The target is an Lrp/AsnC family transcriptional regulator from Paracoccaceae, possibly a single domain of it.

Target sequence: MSHCVFVQLRCRPGTAYRVADAIALKEIHSEMYSTSGEYDLLLKLYIPDDADIGRYINEELLDVPEIERSLTTLTFRTF

Starting nanobody binder, numbered sequentially like the target: QVQLVETGGGLVQAGGSLRLSCAASGRIRRLELMAWFRQAPGTEREFVALIRYDGSTNYADSVKGRFVISRDNDKNMAYLQMNSLKSEDTAIYYCGANHTEYPNGGEGPNLYHYWGQGTQVTVSS

Structure prediction before any mutation:
């Protein structure tokens, strides 16, 4: 079983698509979009139920150095 | 890699006060969340308080009005001022932190990546 979360990333100016390429190589997201507003990327992730969400996000996703800020939205139910 | 070190624990009489500090060091990217949890023997780690980078806070009901969390973003420090201490506050207090924010959340220990080794707080009657 896995848990669905959404992550928004703010990247150093001019680096968003390089960050997106680095994340794509990890093959951990189901969807990724560039976005307007305060954040540059929006990711949909499925995290294994037996994983700590905090550890998974920080170790698997946020090891890309150009990521400056991150916001994680937990989900509870799919409609 | 971020390391967290808690200080300020000790023995205190019921009704007393104690101030805990948590220092973050290492590769410091902005720590969106810093939090205090506590654990008494035979129990799971219990949420106490959290503070976001912008200074907004959440508290467990059991400590609300008695404990105040604060942070110094320039020094990567978090503090827990504990007032009106009770014997049920006796526990090891752990500082937690991570680089992602959780809107309307952050109270689960599984949401934190970095942890300190803990500092003992003992409240005698």

Every structure and outcome here is a computer prediction, and nothing has been measured in a lab.

What happens to binding of the target when the binder carries E101Q and L111A?

Prediction: Binding probably deteriorates sharply. In the starting binder's CDR3 loop, Glu101 forms backbone hydrogen bonds with the target's strand residues Ser70 and Thr72, while Leu111 rests against the target's Ile53 and Leu74. The variant cannot be placed reliably on the target. It loses both a charge and a hydrophobic side chain, so neither change can be singled out.

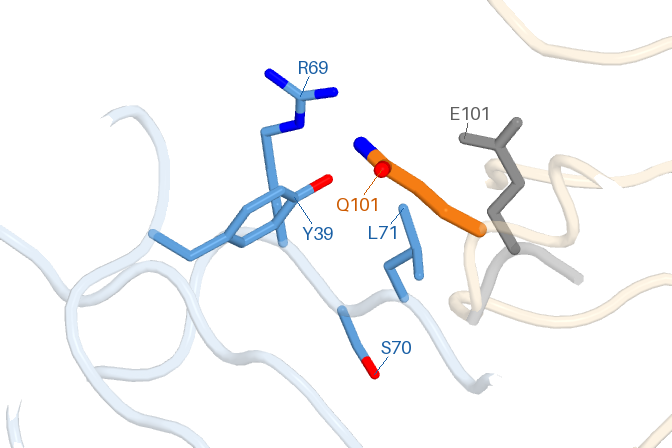
E101Q laid onto the earlier pose, with the old side chain gray, the new one orange and the target's Tyr39, Arg69, Ser70 and Leu71 blue. In every panel, a dashed line is a polar contact in that particular model; only those that persist from model to model count as bonds in the text.

With E32P, is binding to the target tightened or loosened?

Prediction: Greatly loosened, by the look of it. Glu32, in CDR1, forms a salt bridge with the target's Arg69, and with proline no dependable binding arrangement emerges. Proline cannot supply the charge and also restricts the backbone, either of which could be responsible.

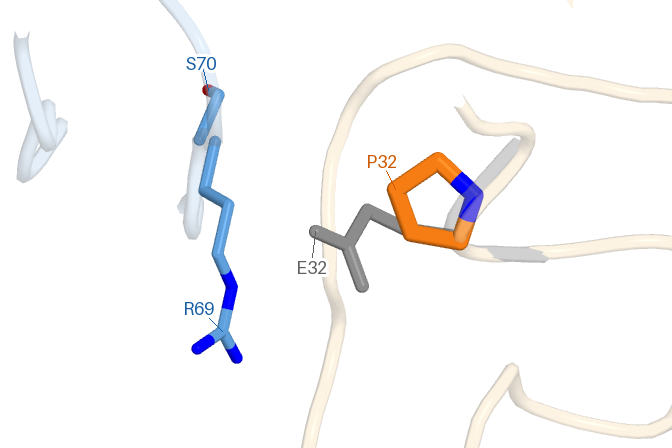
E32P laid onto the earlier pose, beside the target's Arg69 and Ser70.

What's T100Y likely to do to binding?

Prediction: Likely diminish it severely. Thr100, in CDR3, fits against the target's Ile57, Ser70 and Thr72 and hydrogen-bonds to the latter two, including the backbone of Thr72. The tyrosine variant's position is uncertain. A large ring probably cannot fit where threonine does, and its hydroxyl would lie much farther out.

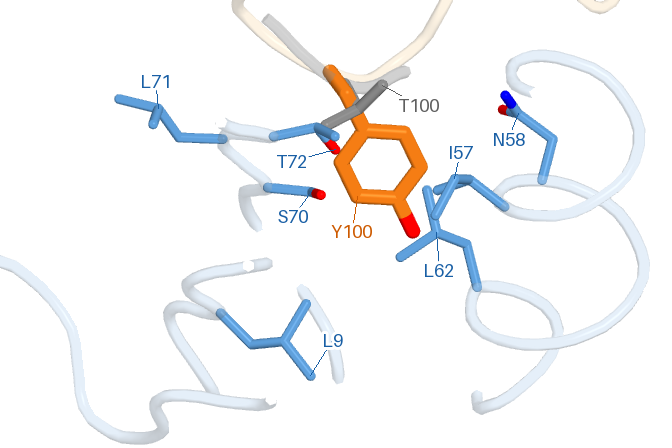
T100Y laid onto the earlier pose, among target residues including Ile57, Ser70 and Thr72.

What's the verdict on T100L?

Prediction: Strongly unfavourable, with much weaker binding expected. Again the complex cannot be modelled with confidence. Leucine is smaller than tyrosine, but still larger than threonine and unable to make side-chain hydrogen bonds to the target's Ser70 and Thr72. Together, these designs suggest a site suited to a compact residue with a hydroxyl close to the backbone.

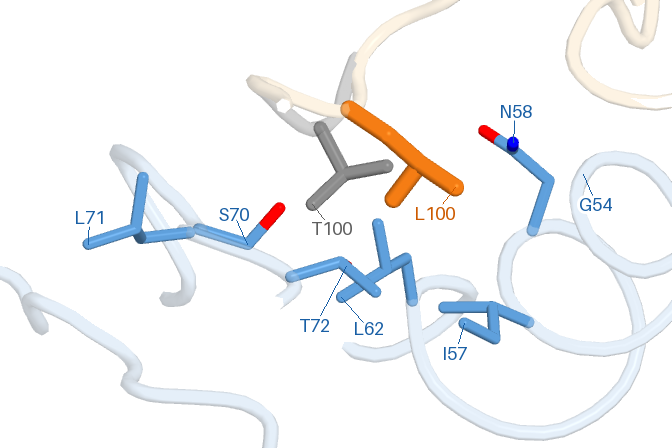
T100L among target residues including Ile57, Ser70 and Thr72.

Tell me whether N110F leaves the binder binding the target better or worse than the running best.

Prediction: Far worse. Asn110, in CDR3, makes backbone hydrogen bonds with Ile53 and Gly54 in a target helix, and the variant finds no convincing placement. Phenylalanine has the same backbone groups, so those contacts alone don't explain the result. Perhaps the loop needs asparagine to hold its shape.

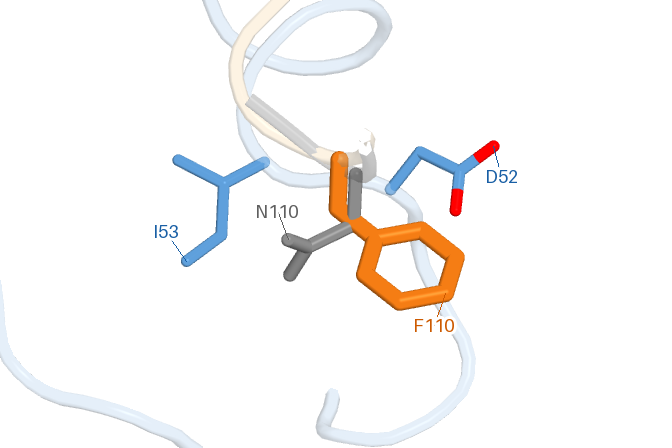
N110F laid onto the earlier pose, near the target's Asp52 and Ile53.

Can the Y114M variant out-bind the running best?

Prediction: No, it roughly ties. Tyr114, in CDR3, only grazes the target's Asn58, and methionine makes no consistent contact. There seems to be little to lose at this edge of the interface. The starting binder remains the running best.

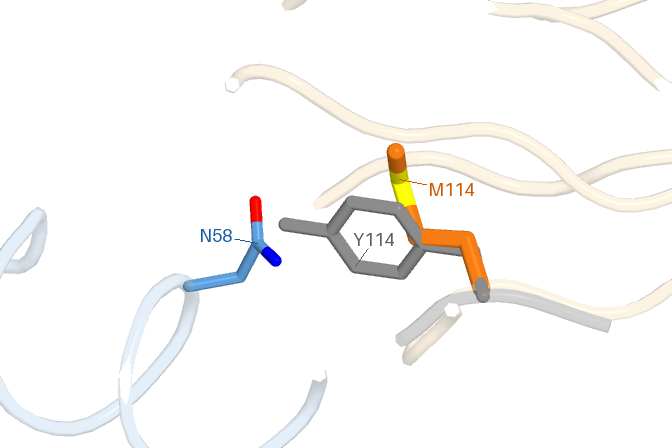
Y114M near the target's Asn58.

What happens to binding of the target when the binder carries Y102W and L111I?

Prediction: Binding probably deteriorates a great deal. Tyr102, in CDR3, lies against the target's Thr72 and Leu74, and Leu111 shares Leu74 while also reaching Ile53. With both changed, the binder has no trustworthy placement. A larger ring and a differently branched side chain may spoil this shared fit, although their effects cannot be separated here.

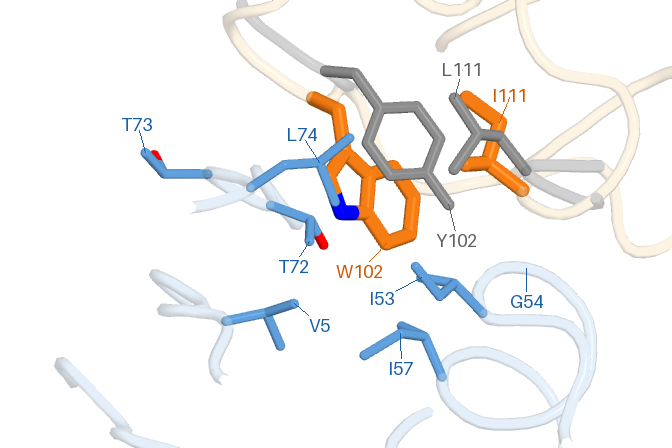
Y102W and L111I laid onto the earlier pose, by target residues including Ile53, Thr72 and Leu74.

With H113A, is binding to the target tightened or loosened?

Prediction: Tightened, by the look of it. His113, in CDR3, touches the target's Arg55, Asn58 and Glu59, whereas alanine touches only Asn58. A bulky side chain can make contacts without fitting well, and trimming this one may let the loop settle more comfortably against the helix. H113A is carried forward as the running best.

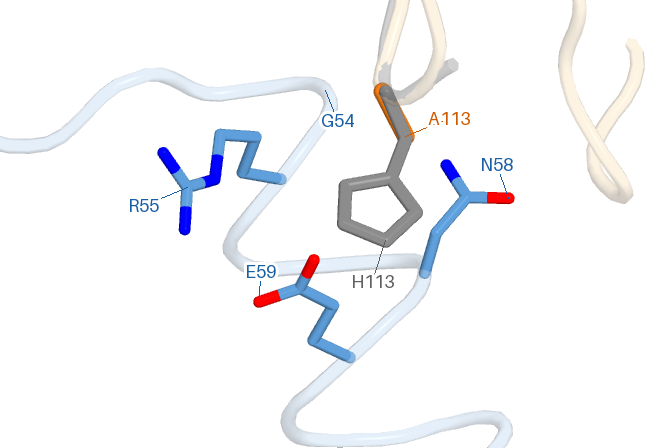
H113A beside the target's Gly54, Arg55, Asn58 and Glu59.

What are R30W and Y102W together likely to do to binding?

Prediction: Likely diminish it greatly. Arg30, in CDR1, lies against the target's Arg69 despite their like charges, while Tyr102 covers the target's Thr72 and Leu74. The variant cannot be positioned reliably, so any relief of repulsion is not enough. Both designs containing Trp102 fare badly, which casts suspicion on it, but each also carries another change.

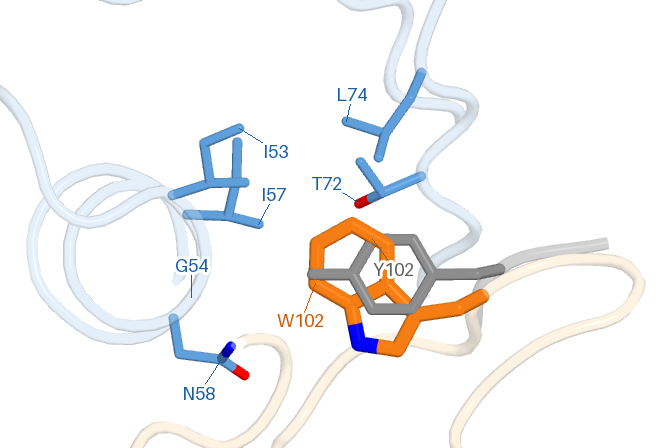
Y102W among target residues including Ile53, Thr72 and Leu74.

What's the verdict on E101D?

Prediction: Neutral, with binding expected to be essentially unchanged. In the running best, Glu101 touches the target's Leu71 as well as bonding to the backbone of Ser70 and Thr72. Aspartate keeps all of this, and the binder's His99 gains contact with the target's Asn58. A shorter acid appears to serve equally well, and the change is not kept.

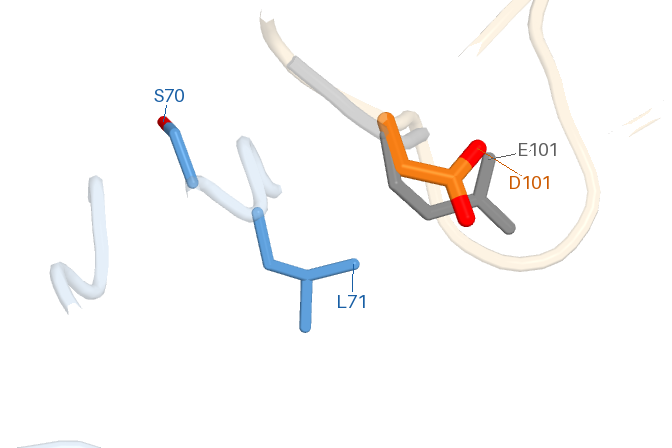
E101D beside the target's Ser70 and Leu71.

Tell me whether E101L leaves the binder binding the target better or worse than the running best.

Prediction: Worse. Leucine retains the backbone bonds to the target's Ser70 and Thr72 and the contact with Leu71, so the contacts don't explain the decline. Since aspartate is tolerated, the negative charge may matter, perhaps through longer-range attraction to the target's nearby Arg69.

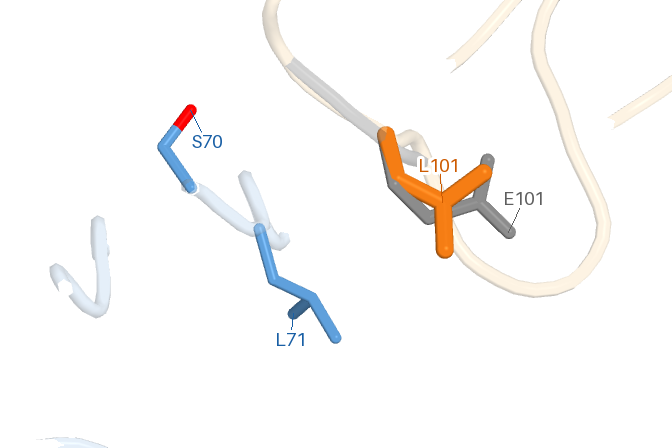
E101L beside the target's Ser70 and Leu71.

Can the Y102T variant out-bind the running best?

Prediction: No, it falls far short. Threonine gives up the ring's contacts with the target's Thr72 and Leu74 and instead hydrogen-bonds to the backbone of Thr72. The binder's His99 gains contact with the target's Asn58, but its Leu111 loses the target's Ile53. The new bond seems a poor exchange for a ring that covers the surface and may support Leu111.

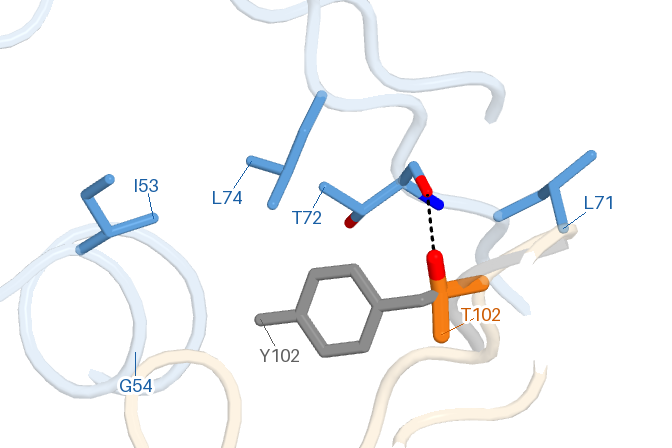
Y102T among target residues including Ile53, Thr72 and Leu74.

What happens to binding of the target when the binder carries Y102A?

Prediction: Binding probably deteriorates steeply. A methyl group cannot span the target's Thr72 and Leu74 as tyrosine does, and this time the binder has no dependable placement at all. As with threonine, the likely cost is the missing ring.

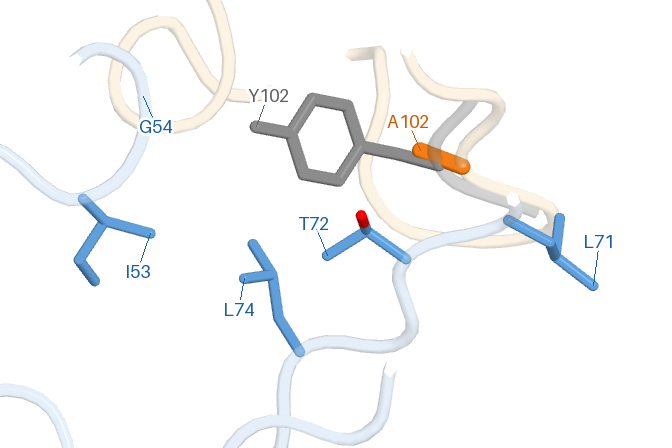
Y102A among target residues including Ile53, Thr72 and Leu74.

With E101D and L111I, is binding to the target tightened or loosened?

Prediction: Loosened, by the look of it. Asp101 keeps the glutamate's contacts, but Ile111 only brushes the target's Gly54 and Leu74, where leucine sits firmly against Ile53 and Leu74. The binder's Asn110 also loses its backbone bond to Gly54. Its Asn98 gains contact with the target's Asn58, and its Tyr114 touches and hydrogen-bonds to the target's Glu59, without making up the difference.

Because E101D alone is predicted to be neutral in the same binder, the decline points to L111I. Isoleucine branches closer to the backbone than leucine, which probably gives it the wrong shape for this patch.

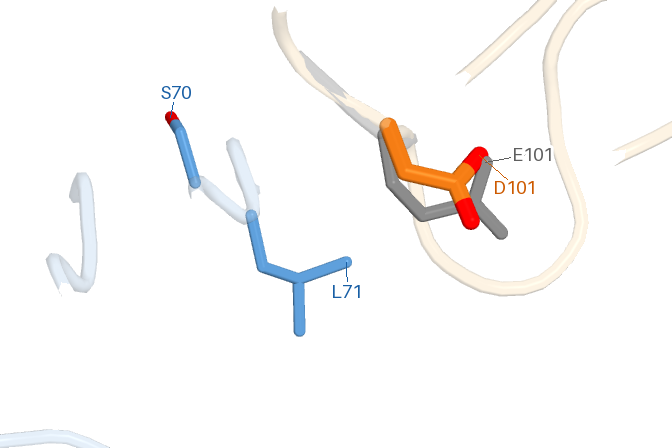
E101D beside the target's Ser70 and Leu71.

What's N98T likely to do to binding?

Prediction: Likely enhance it. In the running best, Asn98 of CDR3 hydrogen-bonds to the target's Asn58, and threonine does the same. The contacts therefore don't account for the gain, though a branched, less flexible side chain might steady the base of the loop. N98T joins H113A in the running best.

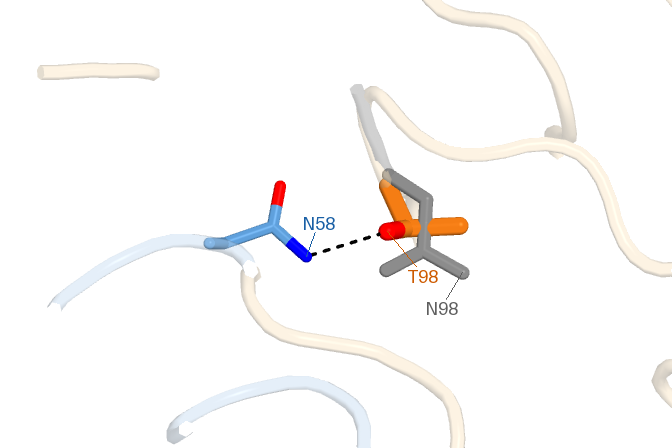
N98T beside the target's Asn58.

What's the verdict on E101W?

Prediction: Very unfavourable, with much weaker binding expected. Tryptophan preserves the backbone bonds to the target's Ser70 and Thr72 and still touches Leu71. Next door, however, the binder's Thr100 gains hydrogen bonds to the backbone of Ser70 and Leu71 while losing contact with the target's Ile57. Like leucine, tryptophan removes the charge, and its bulk may also displace this sensitive neighbour.

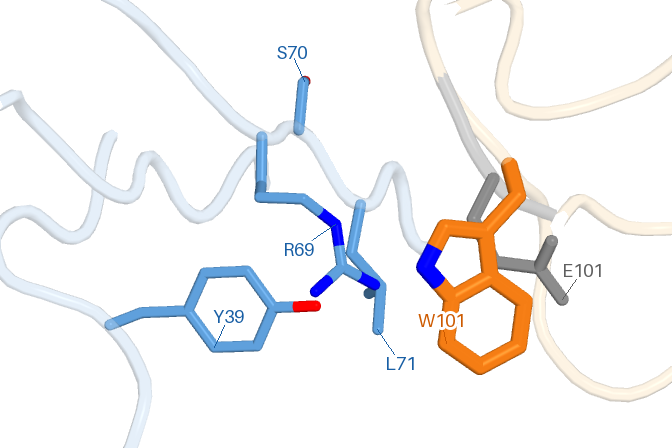
E101W beside the target's Tyr39, Arg69, Ser70 and Leu71.

Tell me whether E101D with P103S leaves the binder binding the target better or worse than the running best.

Prediction: Better. Asp101 again keeps the glutamate's contacts. Pro103, in CDR3, touches only the target's Leu71, whereas Ser103 keeps that contact and adds a backbone hydrogen bond with Thr72 and a hydrogen bond to Thr73. The binder's Asn104 now lies against the target's Leu74 and bonds to its backbone, although Thr100 no longer nestles against Thr72.

Serine has the backbone NH that proline lacks, which plausibly lets the loop pair farther along the target's strand. P103S is not tried alone, however, so the gain belongs to the pair, and both changes are carried forward.

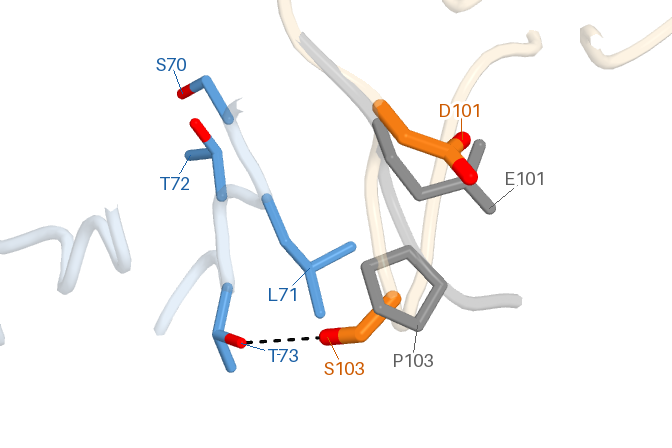
E101D and P103S along the target's Ser70, Leu71, Thr72 and Thr73.

Can the R27K variant out-bind the running best?

Prediction: No, it comes out about even. Arg27, in CDR1, hydrogen-bonds to the backbone of the target's Leu62, while lysine keeps the charge but makes no lasting contact. That bond seems dispensable, perhaps because the binder's Arg29 also holds this target loop. Arg27 stays.

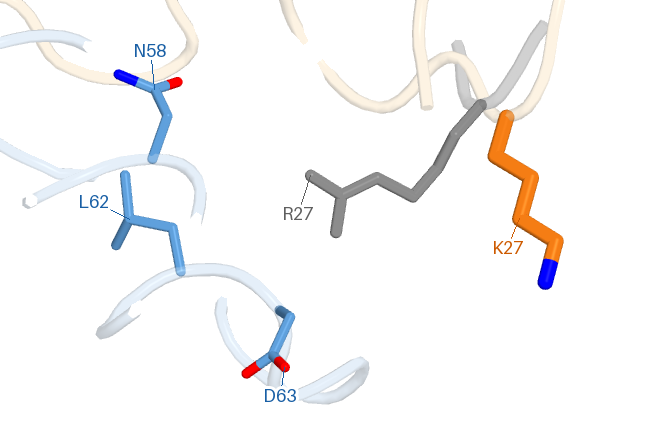
R27K near the target's Asn58, Leu62 and Asp63.

The best design overall carries N98T, E101D, P103S and H113A. Its interface is modelled with confidence, and it is predicted to bind far better than the starting binder.

Final sequence: QVQLVETGGGLVQAGGSLRLSCAASGRIRRLELMAWFRQAPGTEREFVALIRYDGSTNYADSVKGRFVISRDNDKNMAYLQMNSLKSEDTAIYYCGATHTDYSNGGEGPNLYAYWGQGTQVTVSS

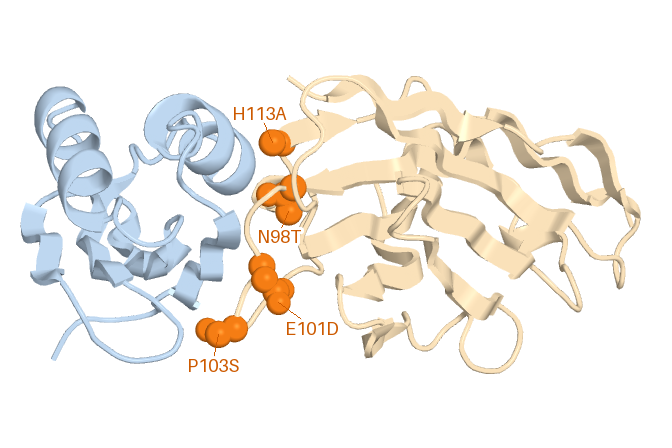
The whole final complex, with the target pale blue, the binder pale orange and the side chains that differ from the start as orange spheres.

So what does this target want from a binder? The predictions favor a CDR3 that runs along the target's strand from Ser70 to Leu74 and pairs with its backbone. On the binder, that means a compact, hydroxyl-bearing Thr100, an acid at 101 and tyrosine at 102, with Ser103 alongside Asp101 extending the pairing. Against the target's helix, they favor Asn110, leucine at 111 to cover Ile53 and Leu74, and the small Thr98 and Ala113 beside Asn58. In CDR1, they favor keeping Glu32 opposite the target's Arg69. Arg29 bonds to the backbone of the target's Leu62, Val64 and Ile67, though its importance is untested, while positions 27 and 114 tolerate the changes tried.

The predictions argue against larger residues at 100, hydrophobic ones at 101, small ones at 102, phenylalanine at 110, isoleucine at 111 and proline at 32. Tryptophan at 102 is suspect too, though it is seen only with other changes. Throughout, fit appears to matter more than how many target residues a side chain touches.